Scientist: The target is a dinitrogenase iron-molybdenum cofactor protein from an unclassified Methanoregula: MKICITARGKTLDSAFERHFARTPFFIFYDTETRKSEAILNGFVISDTRIGQNAVRLLKNNGLDAVITGEIGENARALLTGANIALHLFSDTGTIRQVISEYLKSQEQNALSGTARPT

The starting design, our first baseline, is a 73-residue minibinder: SLEALRNLIEINRDFLAEAEDILITGIGAPDDAADALADDPDGDGPMTLRTARRNYPKMLAWLRYLQALEAAQ

Co-folded model of the target and the binder:
Amino acid sequence: MKICITARGKTLDSAFERHFARTPFFIFYDTETRKSEAILNGFVISDTRIGQNAVRLLKNNGLDAVITGEIGENARALLTGANIALHLFSDTGTIRQVISEYLKSQEQNALSGTARPT
Amino acid sequence: SLEALRNLIEINRDFLAEAEDILITGIGAPDDAADALADDPDGDGPMTLRTARRNYPKMLAWLRYLQALEAAQ
Repeated sequence: MKICITARGKTLDSAFERHFARTPFFIFYDTETRKSEAILNGFVISDTRIGQNAVRLLKNNGLDAVITGEIGENARALLTGANIALHLFSDTGTIRQVISEYLKSQEQNALSGTARPT
Repeated sequence: SLEALRNLIEINRDFLAEAEDILITGIGAPDDAADALADDPDGDGPMTLRTARRNYPKMLAWLRYLQALEAAQ
């Protein structure tokens, strides 16, 4: 599966960014290949349509989920309409740590039989 | 990746075209509708004439940067 993490830098050792649409980078991570790609978020230079354009980017790149700390109601609704799962992370840490915690939570849900469809 | 870059260009072209249409017609979203969404943490208010004027040069510069990256591929 492909996941997006909001990040303050370009690498998996970068700090997690809690803001969705105003994050400096989106990191796309493929959980099967373990490959990552950092996308510079140029949408922040405008003061409108920032979250809408971000969700469009994620949908068009086939993302299955996004991990972020805060998100507006409009962008949350757009993610739901695009079948992109939203996972809120309230701590601090590196992108690598955030991915590890996300995958543990997904493994826990699968073992308990409480699978959550998108 | 080239796929992600091309998608960024497509999104930014559409965004710039919306701003250009507003600048040409002089008709954007009402300011009171934009003010109602000003507290959205993701900046998802509608595009007003004021917003199109303020952001157009920045949006164009960003698009030109993306296009230069694509040409270097």

Where do they meet?

Colleague: The binder's first helix lies against target Phe43, Arg56 and Leu57. A binder loop follows the target from Thr48 to Gln52, and the third helix covers the stretch from target Leu40 to Thr48. All structures and binding effects here are computed predictions, not measurements.

Scientist: The first step is Ile11→Leu + Pro41→Gln + Asp44→Gln. On the first helix, Ile11 nestles among target Phe43, Asn53, Arg56 and Leu57. In the loop, Pro41's backbone hydrogen-bonds to target Arg22, and Asp44 to the backbone of target Gly51 and Gln52. Does this make the binder less effective?

Colleague: Yes, it is predicted to be less effective. No reliable pose emerges. Losing the aspartate's hydrogen bonds may matter, but any of the three mutations could be responsible.

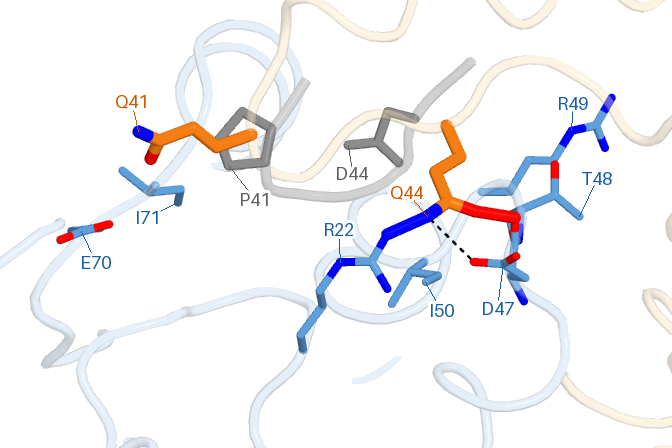
Asp44→Gln and Pro41→Gln near target Arg22, Thr48 and Arg49, with old side chains gray, new ones orange and target residues blue. Throughout, dashed lines are the polar contacts of just the one model drawn; the text goes by what most predictions agree on, which may be fewer bonds.

Scientist: Suppose Ile11→Thr + Glu18→Pro + Lys58→Val is introduced. Ile11 sits in that largely hydrophobic patch, Glu18 forms a salt bridge with target Arg49, and Lys58 leans on target Ile45. What happens to binding?

Colleague: It is predicted to weaken greatly, and the pose is uncertain. Threonine offers less hydrophobic surface, while proline removes a charge and may distort the first helix.

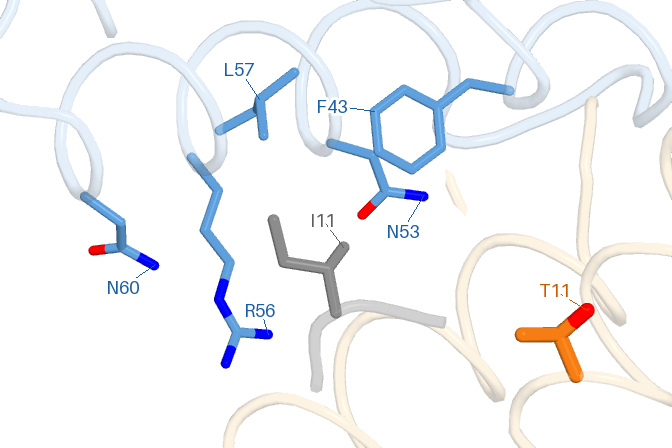
Ile11→Thr laid onto the baseline pose, beside target Phe43, Asn53, Arg56 and Leu57.

Scientist: On the third helix, Leu49 has no lasting target contact, Arg54 pairs with target Asp47, and Trp62 covers target Leu40, Gly42 and Ile45. Would Leu49→Arg + Arg54→Lys + Trp62→Phe be a step backward?

Colleague: No, the prediction is more like standing still, so the baseline stays. Lysine keeps the salt bridge and phenylalanine the packing, probably because charge and aromatic character are preserved.

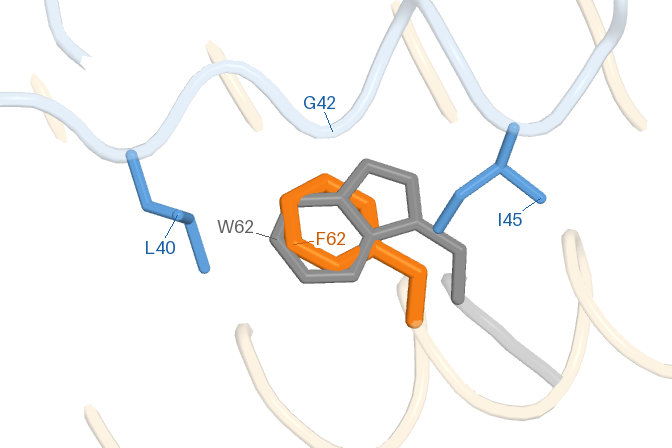
Trp62→Phe beside target Leu40, Gly42 and Ile45.

Scientist: Glu10 pairs with target Arg56, Asp42 hydrogen-bonds to the backbone of target Ala21 and Gly72, and Trp62 rests on target Leu40. Should I expect Glu10→Gln + Asp42→Phe + Trp62→Tyr to boost binding?

Colleague: No, expect a decline. Without a trustworthy pose I can only infer why: glutamine lacks the charge for a salt bridge, and phenylalanine cannot make aspartate's side-chain hydrogen bonds.

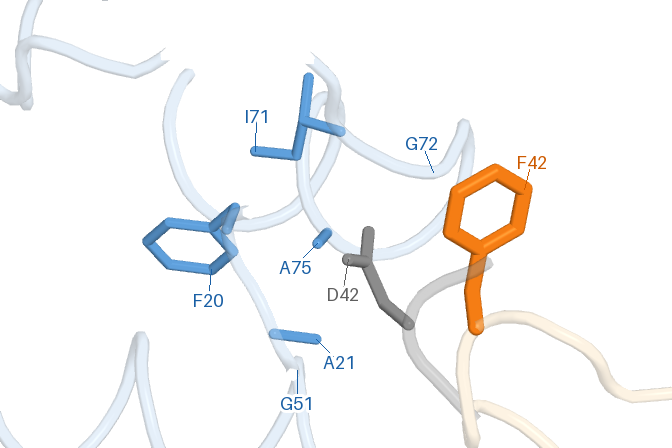
Asp42→Phe near target Ala21, Gly51 and Gly72.

Scientist: Ala4 only grazes target Glu37, Ile39 and Asn61, Ile11 presses against target Phe43 and Leu57, and Pro46 brushes target Thr48. Say whether Ala4→Met + Ile11→Thr + Pro46→Leu hurts or helps.

Colleague: It hurts predicted binding badly, leaving no dependable pose. Both variants containing Thr11 fall sharply, which casts suspicion on that mutation without isolating it.

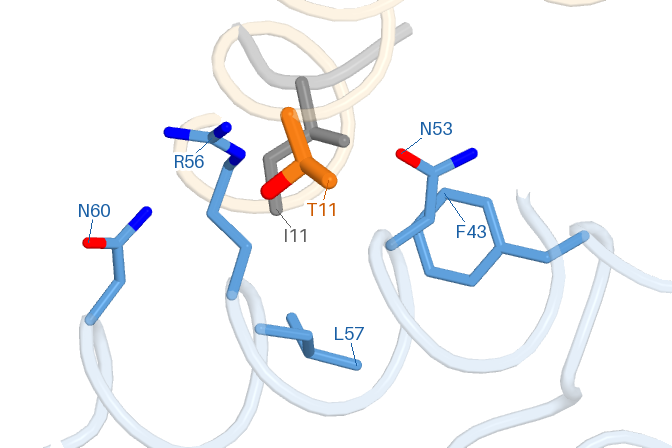
Ile11→Thr among target Phe43, Asn53, Arg56 and Leu57.

Scientist: Take Trp62→Phe alone, replacing the ring over target Leu40, Gly42 and Ile45. Does it render the binder less effective?

Colleague: No, it is modelled as about equally effective, and Trp62 stays. Phenylalanine still meets target Gly42 and Ile45, though here not Leu40, so a smaller ring seems sufficient.

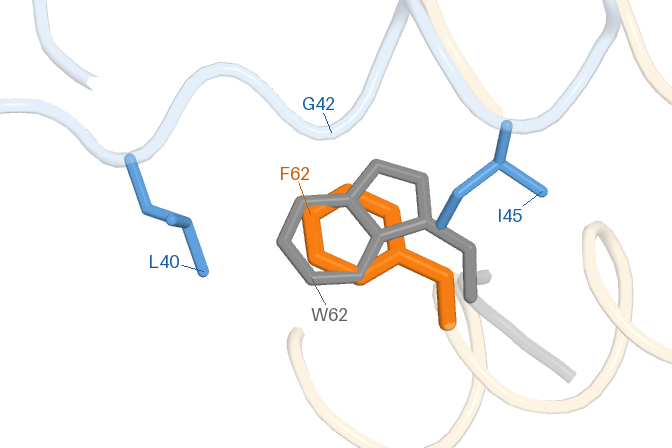
Trp62→Phe with target Leu40, Gly42 and Ile45.

Scientist: Suppose we introduce Ile11→Glu + Asp42→Phe + Gly43→Asp. Ile11 occupies the hydrophobic patch, Asp42 bonds to target Ala21 and Gly72, and Gly43 bonds backbone to backbone with target Arg49 and Ile50. What happens?

Colleague: Predicted binding weakens severely, and the binder cannot be placed reliably. Burying a charge at position 11 is probably costly, and larger side chains may stop the loop from hugging the target backbone.

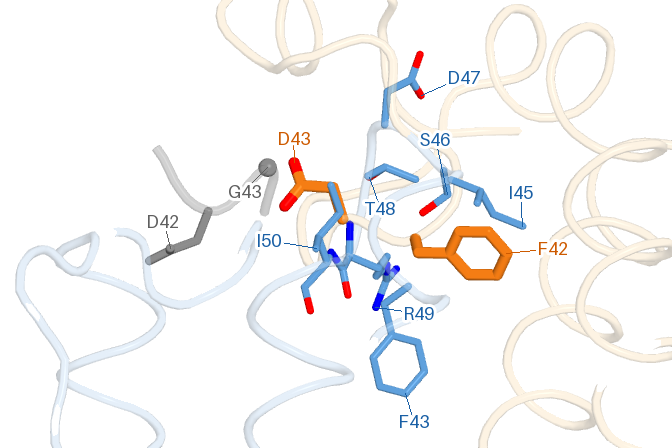
Asp42→Phe and Gly43→Asp laid onto the baseline pose, with target Thr48, Arg49 and Ile50.

Scientist: Leu8, on the first helix, contacts target Ile39, Phe43 and Leu57. Would Leu8→Ala set the binder back?

Colleague: No, it is predicted to hold about level, and the baseline is unchanged. Alanine hardly reaches target Phe43 and Leu57, while binder Met59 gains contact with target Ile45. Leucine's bulk appears dispensable here.

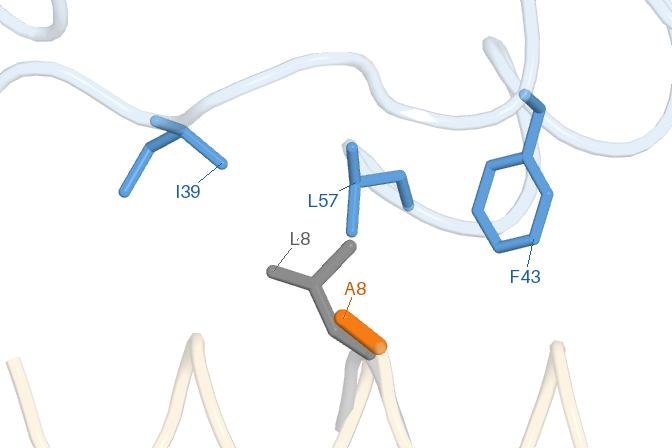
Leu8→Ala near target Ile39, Phe43 and Leu57.

Scientist: Ser1 hydrogen-bonds to target Glu37 through both side chain and backbone, Pro46 skims target Thr48, and Arg54 pairs with target Asp47. Should I expect a boost from Ser1→Val + Pro46→Val + Arg54→Lys?

Colleague: No, expect weaker binding, with an unsettled pose. Lys54 is tolerated in another combination, so the likelier causes are losing serine's hydroxyl or proline's restraint on the loop.

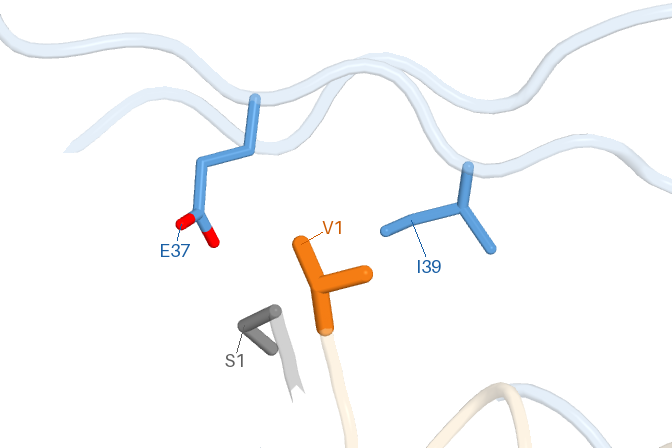
Ser1→Val beside target Glu37 and Ile39.

Scientist: Met47, in the binder loop, lies against target Thr48. Does Met47→His hurt or help?

Colleague: Neither, by the prediction, so methionine remains. Histidine rests on the same threonine, suggesting that this contact does not specifically need methionine.

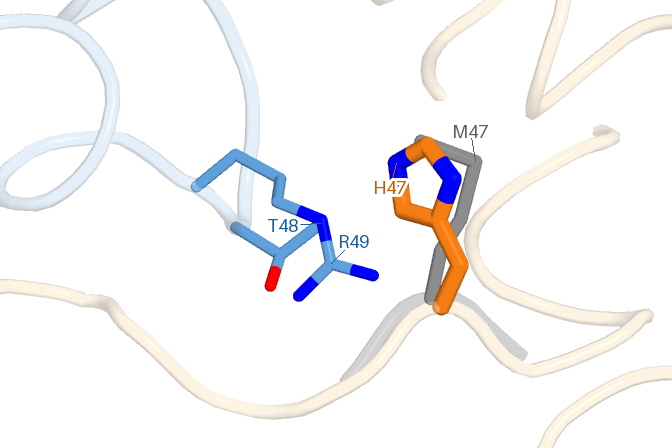
Met47→His beside target Thr48 and Arg49.

Scientist: Leu8 meets target Ile39, Phe43 and Leu57, Phe15 lies across target Ser46, Thr48 and Arg49, and Gly43 bonds to the target backbone. Does Leu8→Tyr + Phe15→Thr + Gly43→Asp make binding less effective?

Colleague: Yes, far less in the prediction, with no credible pose. Tyrosine may crowd its site, threonine gives up a broad aromatic face, and aspartate may strain a loop suited to glycine. Their effects cannot be separated.

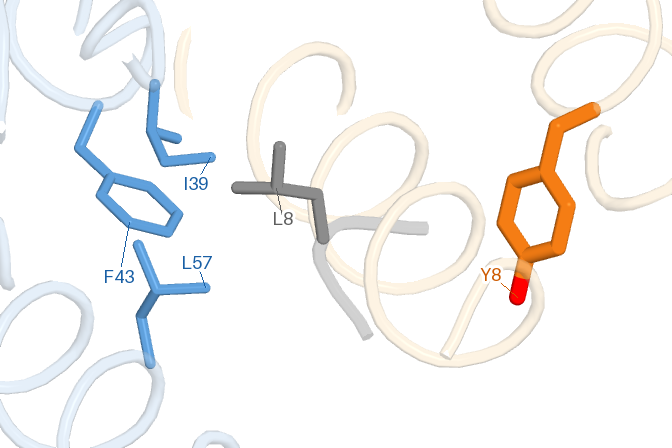
Leu8→Tyr laid onto the baseline pose, near target Ile39, Phe43 and Leu57.

Scientist: Suppose Ala4→Val goes into the first helix, where alanine just reaches target Glu37, Ile39 and Asn61. What happens to binding?

Colleague: It is predicted to improve, and this becomes the baseline. Valine settles against target Phe28, Glu37 and Ile39, its branched hydrophobic side chain probably filling space that alanine leaves empty.

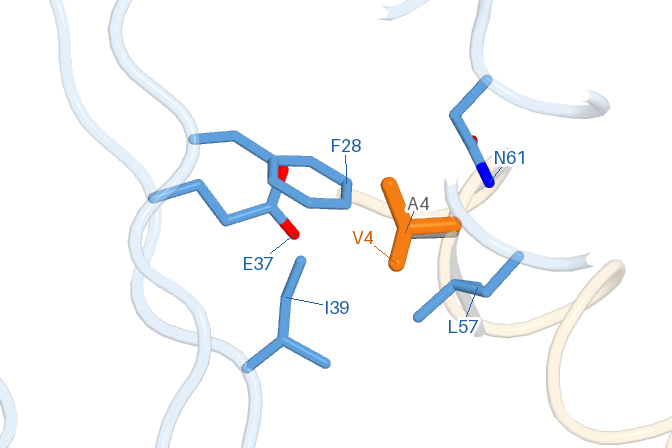
Ala4→Val among target Phe28, Glu37 and Ile39.

Scientist: Next door, Glu3 makes only glancing contact with target Asn61. Would Glu3→Arg be a step backward?

Colleague: No, a predicted step forward, and Arg3 joins Val4 in the baseline. Arginine hydrogen-bonds to the backbone of target Asn60. Its reach and donor groups plausibly explain the gain, although binder Asp44 loses a backbone hydrogen bond to target Gln52.

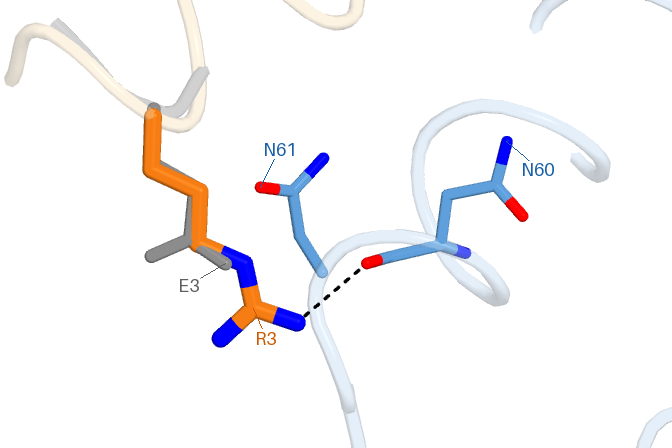
Glu3→Arg beside target Asn60 and Asn61.

Scientist: Asn12 grazes target Phe43, Gly45's backbone bonds to target Thr48, and Asn55 touches target Ser46 while hydrogen-bonding to target Asp47. Should I expect Asn12→Thr + Gly45→Ala + Asn55→Ser to boost binding?

Colleague: Yes, a boost is predicted, and all three enter the baseline. Thr12 and Ala45 keep the old contacts, while Ser55 bonds to the backbone of target Asp47. Binder Thr51 now touches that aspartate too, though Val4 loses target Glu37 and Trp62 loses target Ile45. The shorter serine may let the third helix settle differently, but no single mutation can take the credit.

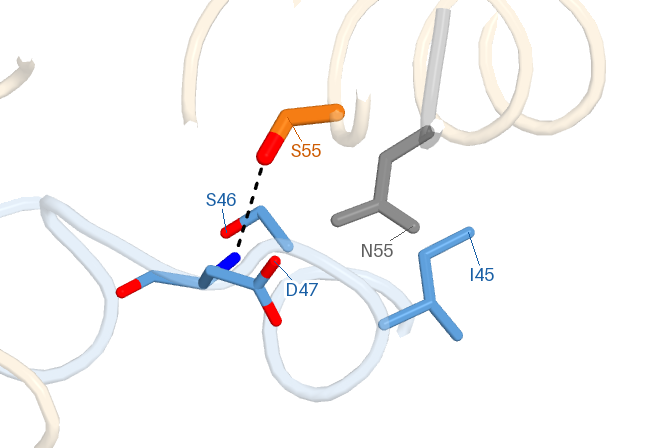
Asn55→Ser near target Ile45, Ser46 and Asp47.

Scientist: Val4 now sits against target Phe28 and Ile39. Say whether Val4→His hurts or helps.

Colleague: Neither, as computed, so valine stays. Histidine keeps those contacts and adds hydrogen bonds to target Glu37 and Asn61. These may only repay the cost of stripping water from polar groups.

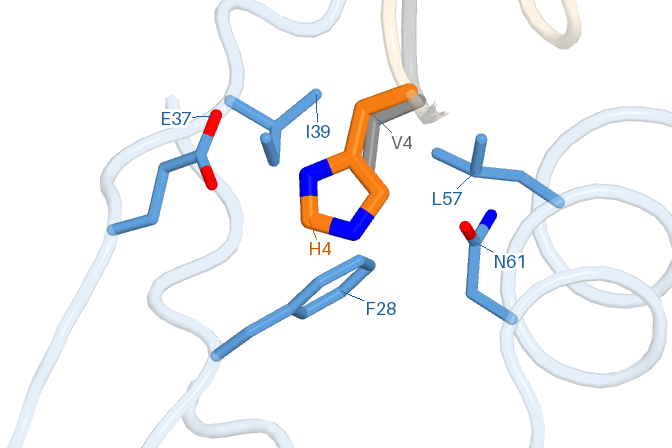
Val4→His among target Phe28, Glu37, Ile39 and Asn61.

Scientist: In this baseline, Leu8 touches target Phe43 and Leu57. Does Leu8→Asn leave the binder less effective?

Colleague: No, predicted binding is about equal, and leucine is retained. Asparagine keeps only the contact with target Leu57. As with alanine, this suggests that position 8 contributes little through hydrophobic bulk.

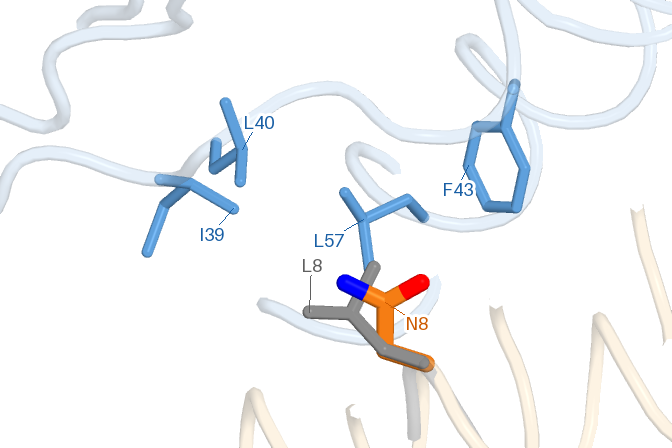
Leu8→Asn near target Ile39, Phe43 and Leu57.

Scientist: Suppose Asn7→Ile is introduced, where asparagine rests on target Asn60 and hydrogen-bonds to target Asn61. What happens?

Colleague: Little change is predicted, so it is not carried forward. Isoleucine loses the hydrogen bond but contacts target Leu57 as well as Asn60, perhaps an even trade.

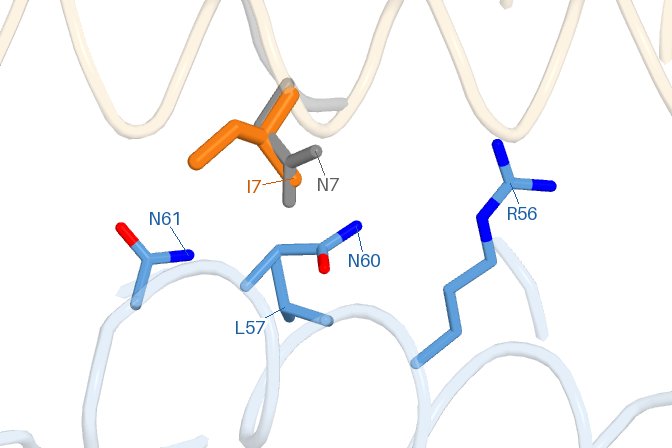
Asn7→Ile beside target Leu57, Asn60 and Asn61.

Scientist: Which design is best overall?

Colleague: The one carrying Glu3→Arg + Ala4→Val + Asn12→Thr + Gly45→Ala + Asn55→Ser. Its interface is modelled with confidence, and it is predicted to bind far better than the start: SLRVLRNLIEITRDFLAEAEDILITGIGAPDDAADALADDPDGDAPMTLRTARRSYPKMLAWLRYLQALEAAQ

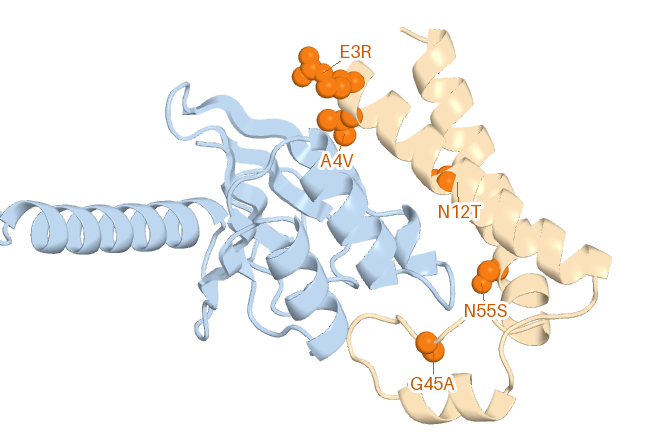
The whole final complex, with the target pale blue, the binder pale orange and side chains that differ from the start as orange spheres.

Scientist: So what does this target want from a binder?

Colleague: On the first helix, the predictions favor a compact hydrophobic Val4 against target Phe28 and Ile39, with histidine doing about as well, and a long donor, Arg3, reaching the backbone of target Asn60. They favor keeping Ile11 against target Phe43 and Leu57, aromatic Phe15 on the target loop, and acidic residues at binder positions 10, 14 and 18 facing target Arg56 and Arg49.

In the binder loop, they favor Asp42, Gly43 and Asp44, which hydrogen-bond to the target backbone. On the third helix, the favored arrangement has a positive charge at 54 and a small polar residue at 55 beside target Asp47, with an aromatic ring at 62 over target Gly42. Binder positions 7, 8 and 47 tolerate the single substitutions tried.

The predictions argue against polar or charged residues at binder position 11, added bulk at 42 or 43, and proline within the first helix, though each of those warnings rests on mutations made in combination.